Client: The target is a CheY-like receiver domain from Algoriphagus: MQILLIEDDLLEQARFSQTLALLHFEIIIIHAEDGQEALDILTTAKTLPNLILLDLNMPRLNGIEFLKKIRTMPNLKLIPVVVFSTSTNLSDINSCYELGIASFIQKPFDHKLYKETVKSLINYWSIRTLHTITPK

The starting binder is a nanobody: EVQLVESGGGLVQPGGSLRLSCTASGMEFINYVLGWYRQAPGNQRELAATINHHGNAKYADSVKGRFTISRDKNTVYLQMNSLKPEDTAVYYCHLVFFTEDMEELEYWGQGTQVTVSS

Predicted starting complex, target first:
């Protein structure tokens, strides 16, 4: 399984990777620091990710603008997006759902809950077998 | 036991170059952020450059285009080009990583002096 993680904080990237390692998940993680880098990766990749994890709290092309762009792209619009963010802003939550995200998950600050949340997220998406993006 | 061993500081003329290195030892670090902060006399310690285990890097605006951070396993290198008197500082190696219990641990090197002077 291949995940595109859109997260600009280097320590948060390390936290996610460490959590996957502790859970013994062998997940390929592709990193992007903002929405523009994510788009560049998605438009030039030979193999597309199975899931996009998106943090809304980014200083450049924000997550909402990223969502708007990929939803207009026929080969990218079907990739499931899960927002994984510390944001509790109801306007952001509503905007993301209007743009067709699969889920909005508030990033826990408690490390035990963070690990359980990541475990649940990976287990759910690992058993999803119907979404295959072919390179045609 | 975690140890940070720094090297590569010194005196250089303006426009010159230096290469710093820092090796984190005492355990195998898989998921980490490692890099360099600097502190000029009378100032607070500030970021210069950091890199994580995936090779993703961040730079202070003041050093972008002149400094390049790179890594090889648990060793980080800072290539400093086009050095200016304003880059004169003590450069500290900095490591952050997470334990198996997800405790965030932070370590600092003892610092290495970089002096840019004619």
């Amino acid at each position: 399984m291949q995940i595109l993680l859109i997260e600009d904080d280097l320590l948060e990237q390390a936290r996610f990777s460490q959590t996957l390692a502790l859970l013994h998940f062998e997940i390929i993680i592709i990193h992007a620091e903002d929405g523009q880098e994510a788009l560049d990766i998605l438009t030039t990749a030979k193999t597309l990710p199975n899931l996009i994890l998106l943090d809304l709290n980014m200083p450049r092309l924000n997550g909402i603008e990223f969502l708007k762009k990929i939803r207009t792209m026929p080969n990218l619009k079907l990739i499931p997006v899960v927002v994984f963010s510390t944001s509790t802003n109801l306007s952001d939550i509503n905007s993301c759902y209007e743009l067709g995200i699969a889920s909005f998950i508030q990033k826990p600050f408690d490390h035990k809950l963070y690990k359980e949340t990541v475990k649940s997220l990976i287990n759910y998406w690992s058993i999803r077998t119907l979404h295959t993006i072919t390179p045609k | 036991e975690v140890q940070l061993v720094e090297s590569g500081g010194g005196l250089v003329q303006p426009g010159g170059s230096l290469r710093l290195s820092c090796t984190a030892s005492g355990m195998e670090f898989i998921n980490y952020v490692l890099g360099w902060y600097r502190q000029a006399p009378g100032n607070q310690r500030e970021l210069a450059a950091t890199i994580n285990h995936h090779g993703n890097a961040k730079y202070a605006d003041s050093v972008k285009g002149r400094f390049t951070i790179s890594r090889d396993k648990n060793t980080v290198y800072l290539q400093m080009n086009s050095l200016k008197p304003e880059d004169t500082a003590v450069y500290y190696c900095h490591l952050v990583f997470f334990t198996e219990d997800m405790e965030e641990l932070e370590y600092w090197g003892q610092g290495t002096q970089v002096t840019v002077s004619s």

Where do they meet?

Consultant: Mainly on the target's helical stretch from L10 to L22, flanked by D8, H31, E33 and H111. Numbering runs sequentially along each chain, without an antibody scheme. Every structure and binding outcome here is a computer prediction, not a measurement.

Client: Take K58F+E100V. In the binder's CDR2, K58 touches target L10, hydrogen-bonds to D8's backbone and forms a salt bridge with E33. E100, in CDR3, rests on target L22.

Consultant: It ranks far worse than the start, with no reliable binding pose. Losing a positive charge beside two target acids may hurt, though the changes aren't separated.

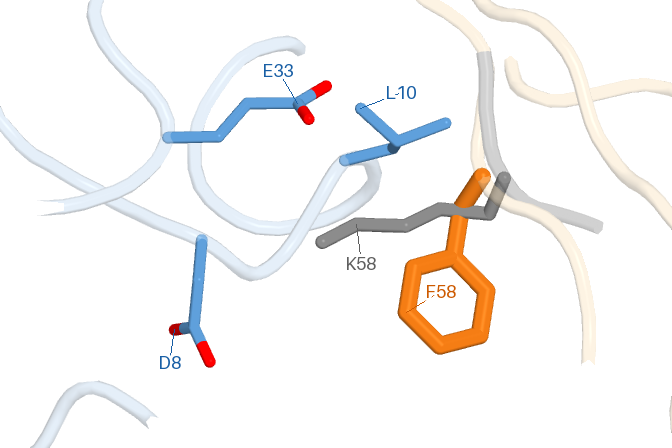
K58F beside target D8, L10 and E33, with the old side chain gray, the new one orange and target residues blue. These views use one predicted model apiece and draw its polar contacts as dashes; the description keeps to bonds found in a majority of the models.

Client: What about V33G+F98I? V33 in CDR1 covers target L10 and L11, while F98 in CDR3 spans L11, A14, R15 and Q18.

Consultant: This mutant ranks far lower and cannot be placed reliably. Both changes remove hydrophobic bulk, probably leaving the helix poorly covered.

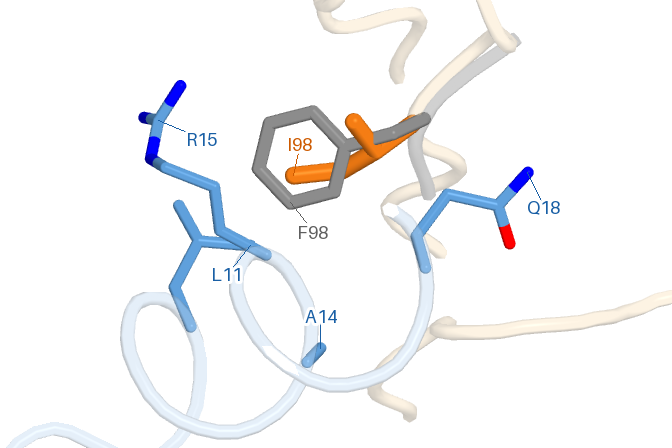
F98I laid onto the earlier pose, with target L11, A14, R15 and Q18.

Client: And N56V+D101Q? N56 hydrogen-bonds to target Q13, and D101 only grazes H111.

Consultant: It ranks worse. V56 touches L10, but its side chain cannot hydrogen-bond to Q13, the likely cost. Q101 stays marginal.

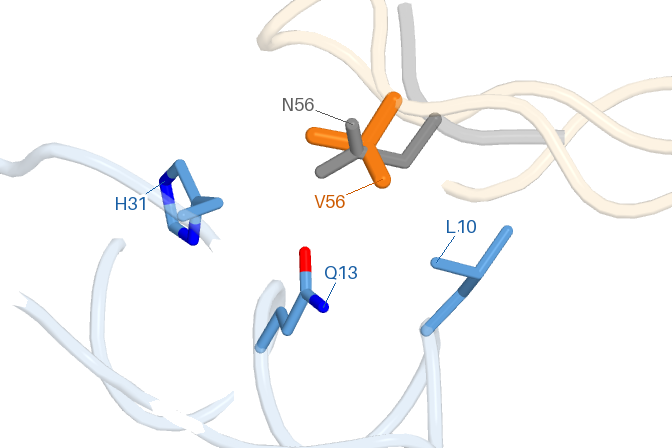
N56V near target L10, Q13 and H31.

Client: V96Y+E100M+D101Y is all in CDR3. V96 sits against target L11, E100 against L22, and D101 just reaches H111.

Consultant: That ranks far lower, and its pose is uncertain. Tyrosine may be too large at 96, but any of the changes could be responsible.

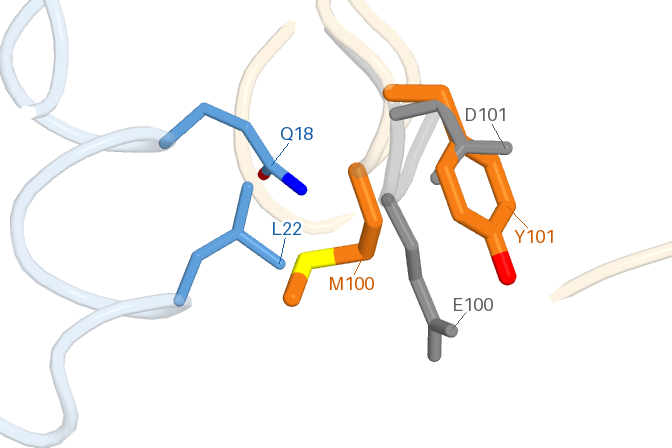
E100M+D101Y laid onto the earlier pose, near target Q18 and L22.

Client: How about N31D+F98L+D101S? The binder's N31 lies on target S17 and Q18, hydrogen-bonding to the latter. F98 spans the helix and D101 is peripheral.

Consultant: No dependable complex emerges, and it ranks far worse. Leucine may not replace the ring's broad face, and aspartate cannot donate a side-chain hydrogen bond as asparagine can.

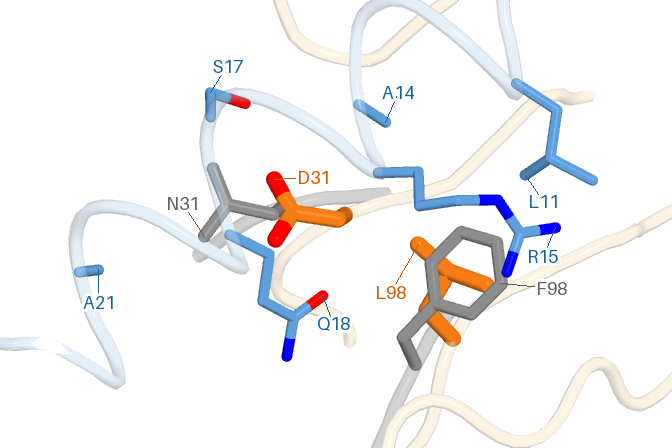
F98L+N31D along target L11, A14, R15, S17, Q18 and A21.

Client: V33N+F98M changes the binder's cover over target L10 and L11, and its ring on the helix.

Consultant: It ranks far below the start, without a settled pose. A polar amide against leucines and a flexible chain replacing a ring are both plausible causes.

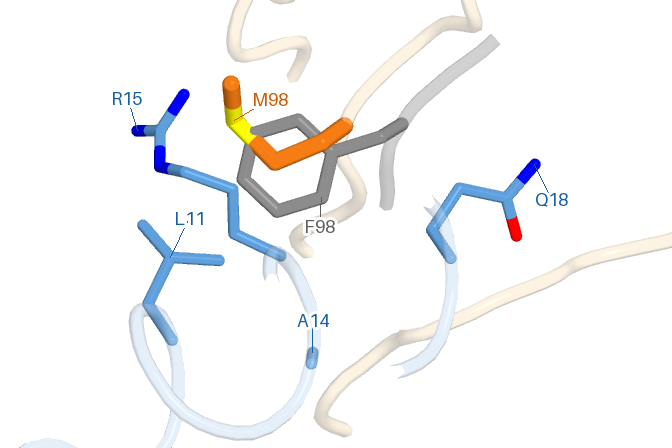
F98M laid onto the earlier pose, facing target L11, A14, R15 and Q18.

Client: And V96L+F98Y? Both original residues touch target L11.

Consultant: Conservative as it looks, it ranks far worse and has no trustworthy placement. The space around L11 may be too tight for an extra carbon or hydroxyl.

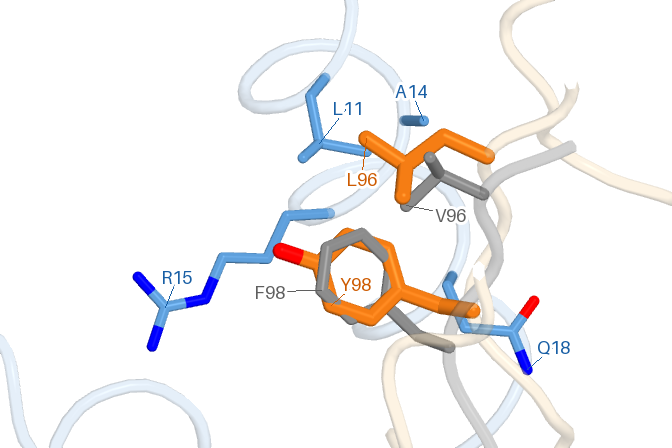
F98Y+V96L by target L11, A14, R15 and Q18.

Client: Consider N52T+E100D. N52 in CDR2 touches target L10 and hydrogen-bonds to its backbone and to Q13. E100 leans on L22.

Consultant: This one ranks lower. The L10 and L22 packing survives, but T52 makes neither hydrogen bond. The binder's H53 and H54 also lose their bonds to S17, and H53 leaves A14, suggesting that CDR2 shifts.

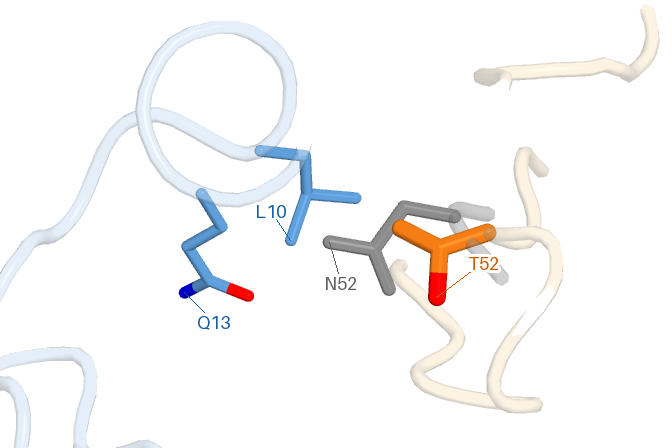
N52T next to target L10 and Q13.

Client: What of N56Y+K58P+E100T? These replace the binder's contacts with Q13, with D8, L10 and E33, and with L22, respectively.

Consultant: It ranks far lower, with the docking unresolved. Proline removes the charge and may distort the backbone, while tyrosine may crowd position 56.

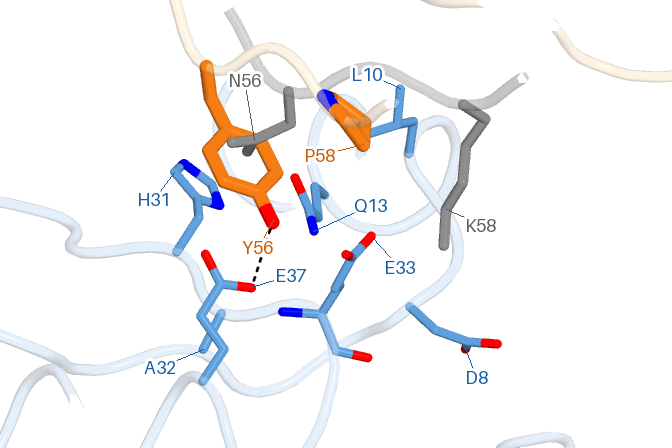
N56Y+K58P near target D8, L10, Q13, H31 and E33.

Client: Now N31F+M102L. N31 contacts target S17 and Q18, and M102 in CDR3 touches R15, Q18, L22 and H111.

Consultant: It ranks higher and becomes the running best. F31 gives up the Q18 hydrogen bond but keeps the packing and reaches A21. L102 retains all but R15. Better hydrophobic fit seems to outweigh the losses, which include binder H54's hydrogen bonds to target S17 and H31.

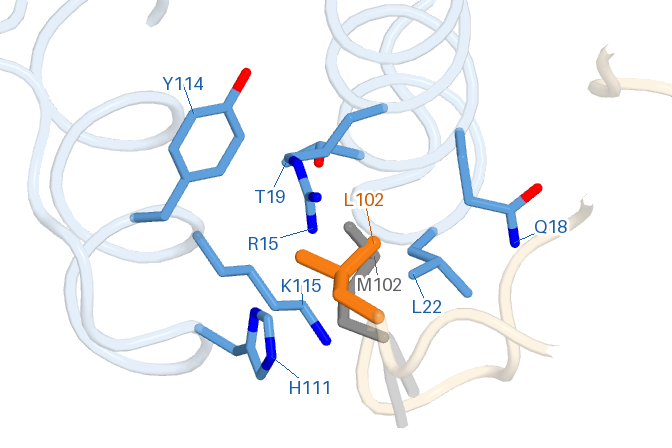
M102L among target R15, Q18, L22 and H111.

Client: On that background, H54F+N56T+T99D? H54 rests on target H31, N56 bonds to Q13, and T99 brushes Q18 and L22.

Consultant: The mutant ranks better, so all three carry forward. F54 covers target Q13, I29 and H31. T56 keeps the hydrogen bond while packing against L10, Q13 and E33, and D99's backbone bonds to Q18. Binder F29 settles onto Q18, A21 and L22, though E104 loses a salt bridge to R15. The wider coverage probably explains the gain.

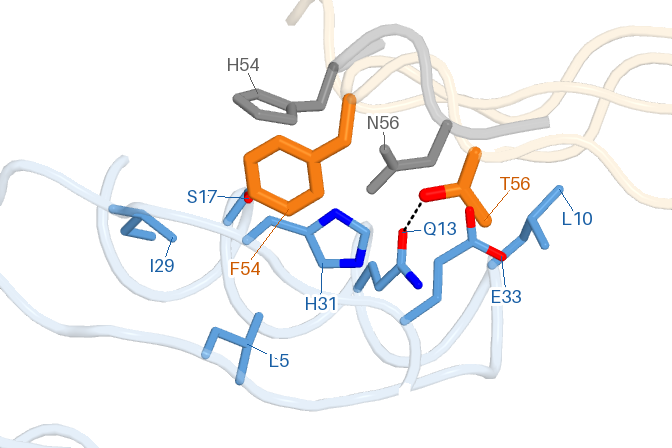
N56T+H54F with target L10, Q13, I29, H31 and E33.

Client: Then T56W+L102I+E104D? T56 has those contacts around Q13, and E104 skims target L11. L102 lies on Q18, L22 and H111, its backbone bonding to H111.

Consultant: Against the running best it ranks far worse, lacking a credible pose. Tryptophan may not fit at 56, and isoleucine's earlier branching may spoil the packing at 102.

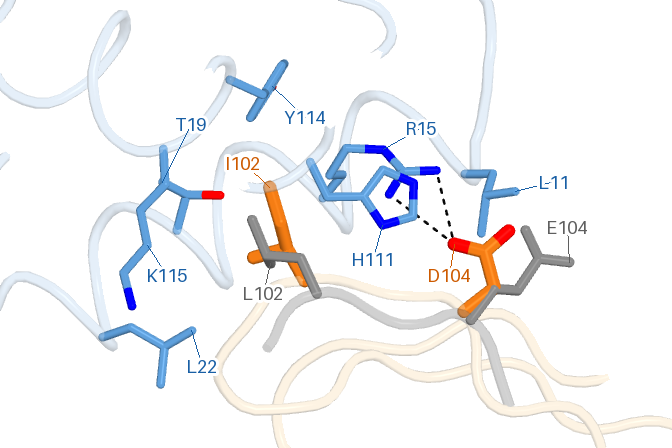
L102I+E104D near target L11, R15, L22 and H111.

Client: And F31S+V96F+L102Q? F31 covers target S17, Q18 and A21; V96 meets L11; L102 sits by Q18, L22 and H111.

Consultant: It ranks far lower, with no clear binding mode. Two hydrophobic contacts turn polar and position 96 grows, so the cause is ambiguous.

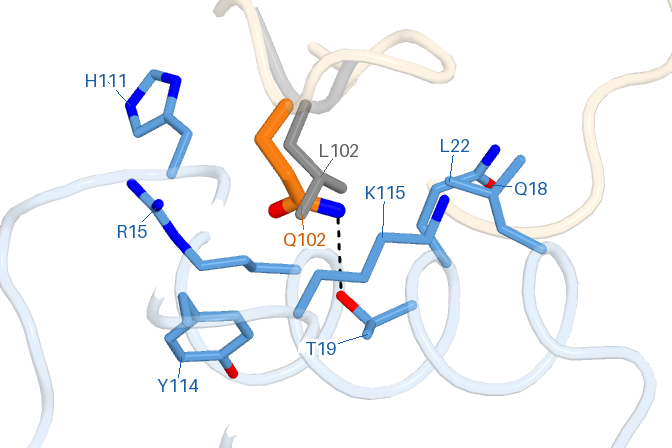
L102Q among target Q18, L22 and H111.

Client: What about F29S+N52S? The binder's F29, in CDR1, lies over target Q18, A21 and L22. N52 bonds to Q13 and L10's backbone.

Consultant: This ranks higher and is the new running best. S29 trades packing for a hydrogen bond to Q18. S52 loses the backbone bond but keeps L10 packing and, unlike threonine earlier, the Q13 bond. F54 gains target L5, while T56's packing on Q13 and K58's bridge to E33 go. Smaller side chains may let the loops reseat, but the contacts don't clearly explain the gain.

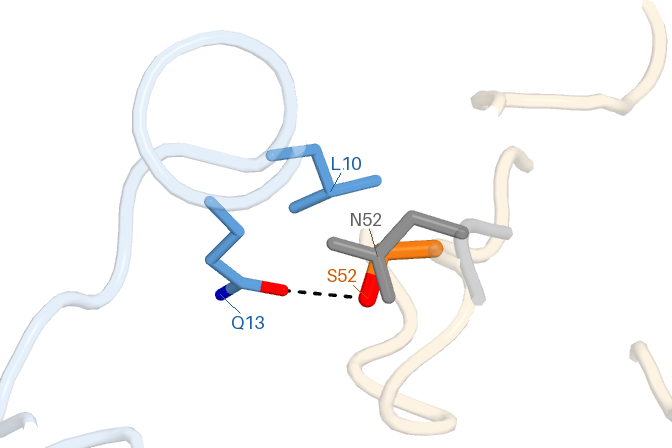
N52S beside target L10 and Q13.

Client: And F31N+H53S+T56N? F31 spans target S17, Q18 and A21. H53 lies on Q13, A14 and S17, bonding to S17. T56 touches L10 and E33 and bonds to Q13.

Consultant: It ranks worse. N31 keeps only S17, S53 makes no lasting contact, and N56 retains just its hydrogen bond. S52 loses its Q13 bond, and F54 leaves target L5 and I29. Thinner packing is the likely reason.

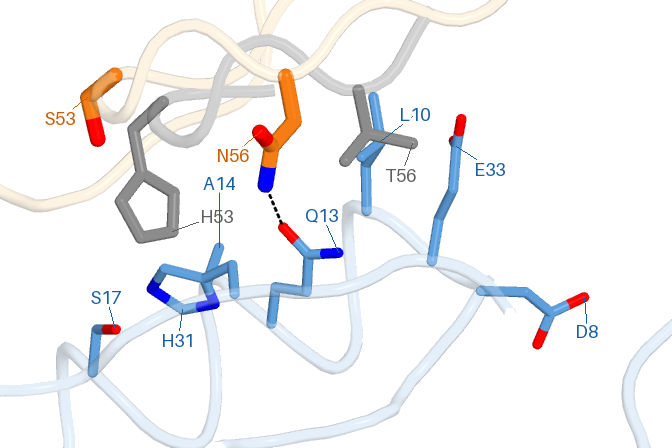
T56N+H53S near target L10, Q13, A14, S17 and E33.

Client: Which design is best overall?

Consultant: The one carrying F29S+N31F+N52S+H54F+N56T+T99D+M102L. It ranks far higher than the start, with a confidently predicted interface.

Its sequence is: EVQLVESGGGLVQPGGSLRLSCTASGMESIFYVLGWYRQAPGNQRELAATISHFGTAKYADSVKGRFTISRDKNTVYLQMNSLKPEDTAVYYCHLVFFDEDLEELEYWGQGTQVTVSS

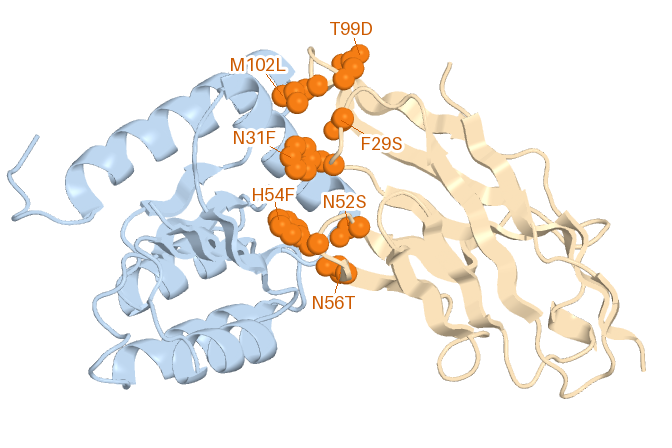
The final complex, target pale blue and binder pale orange, with side chains that differ from the start as orange spheres.

Client: So what does this target want?

Consultant: The predictions favor hydrophobic cover along its helix: binder V33, V96 and F98 around target L11, F31 reaching A21, and L102 by L22 and H111. Binder F54 extends that cover to target L5, I29 and H31. They also favor small hydroxyl residues at 52 and 56 that bond to Q13, H53 bonding to S17, and a positive K58 by D8. Target Q18 takes hydrogen bonds from S29 and the backbone of F98 and D99.

Every mutant that replaces V33, K58 or F98, enlarges V96 or puts an aromatic at 56 ranks far lower. Those changes look best avoided, though none is tested alone.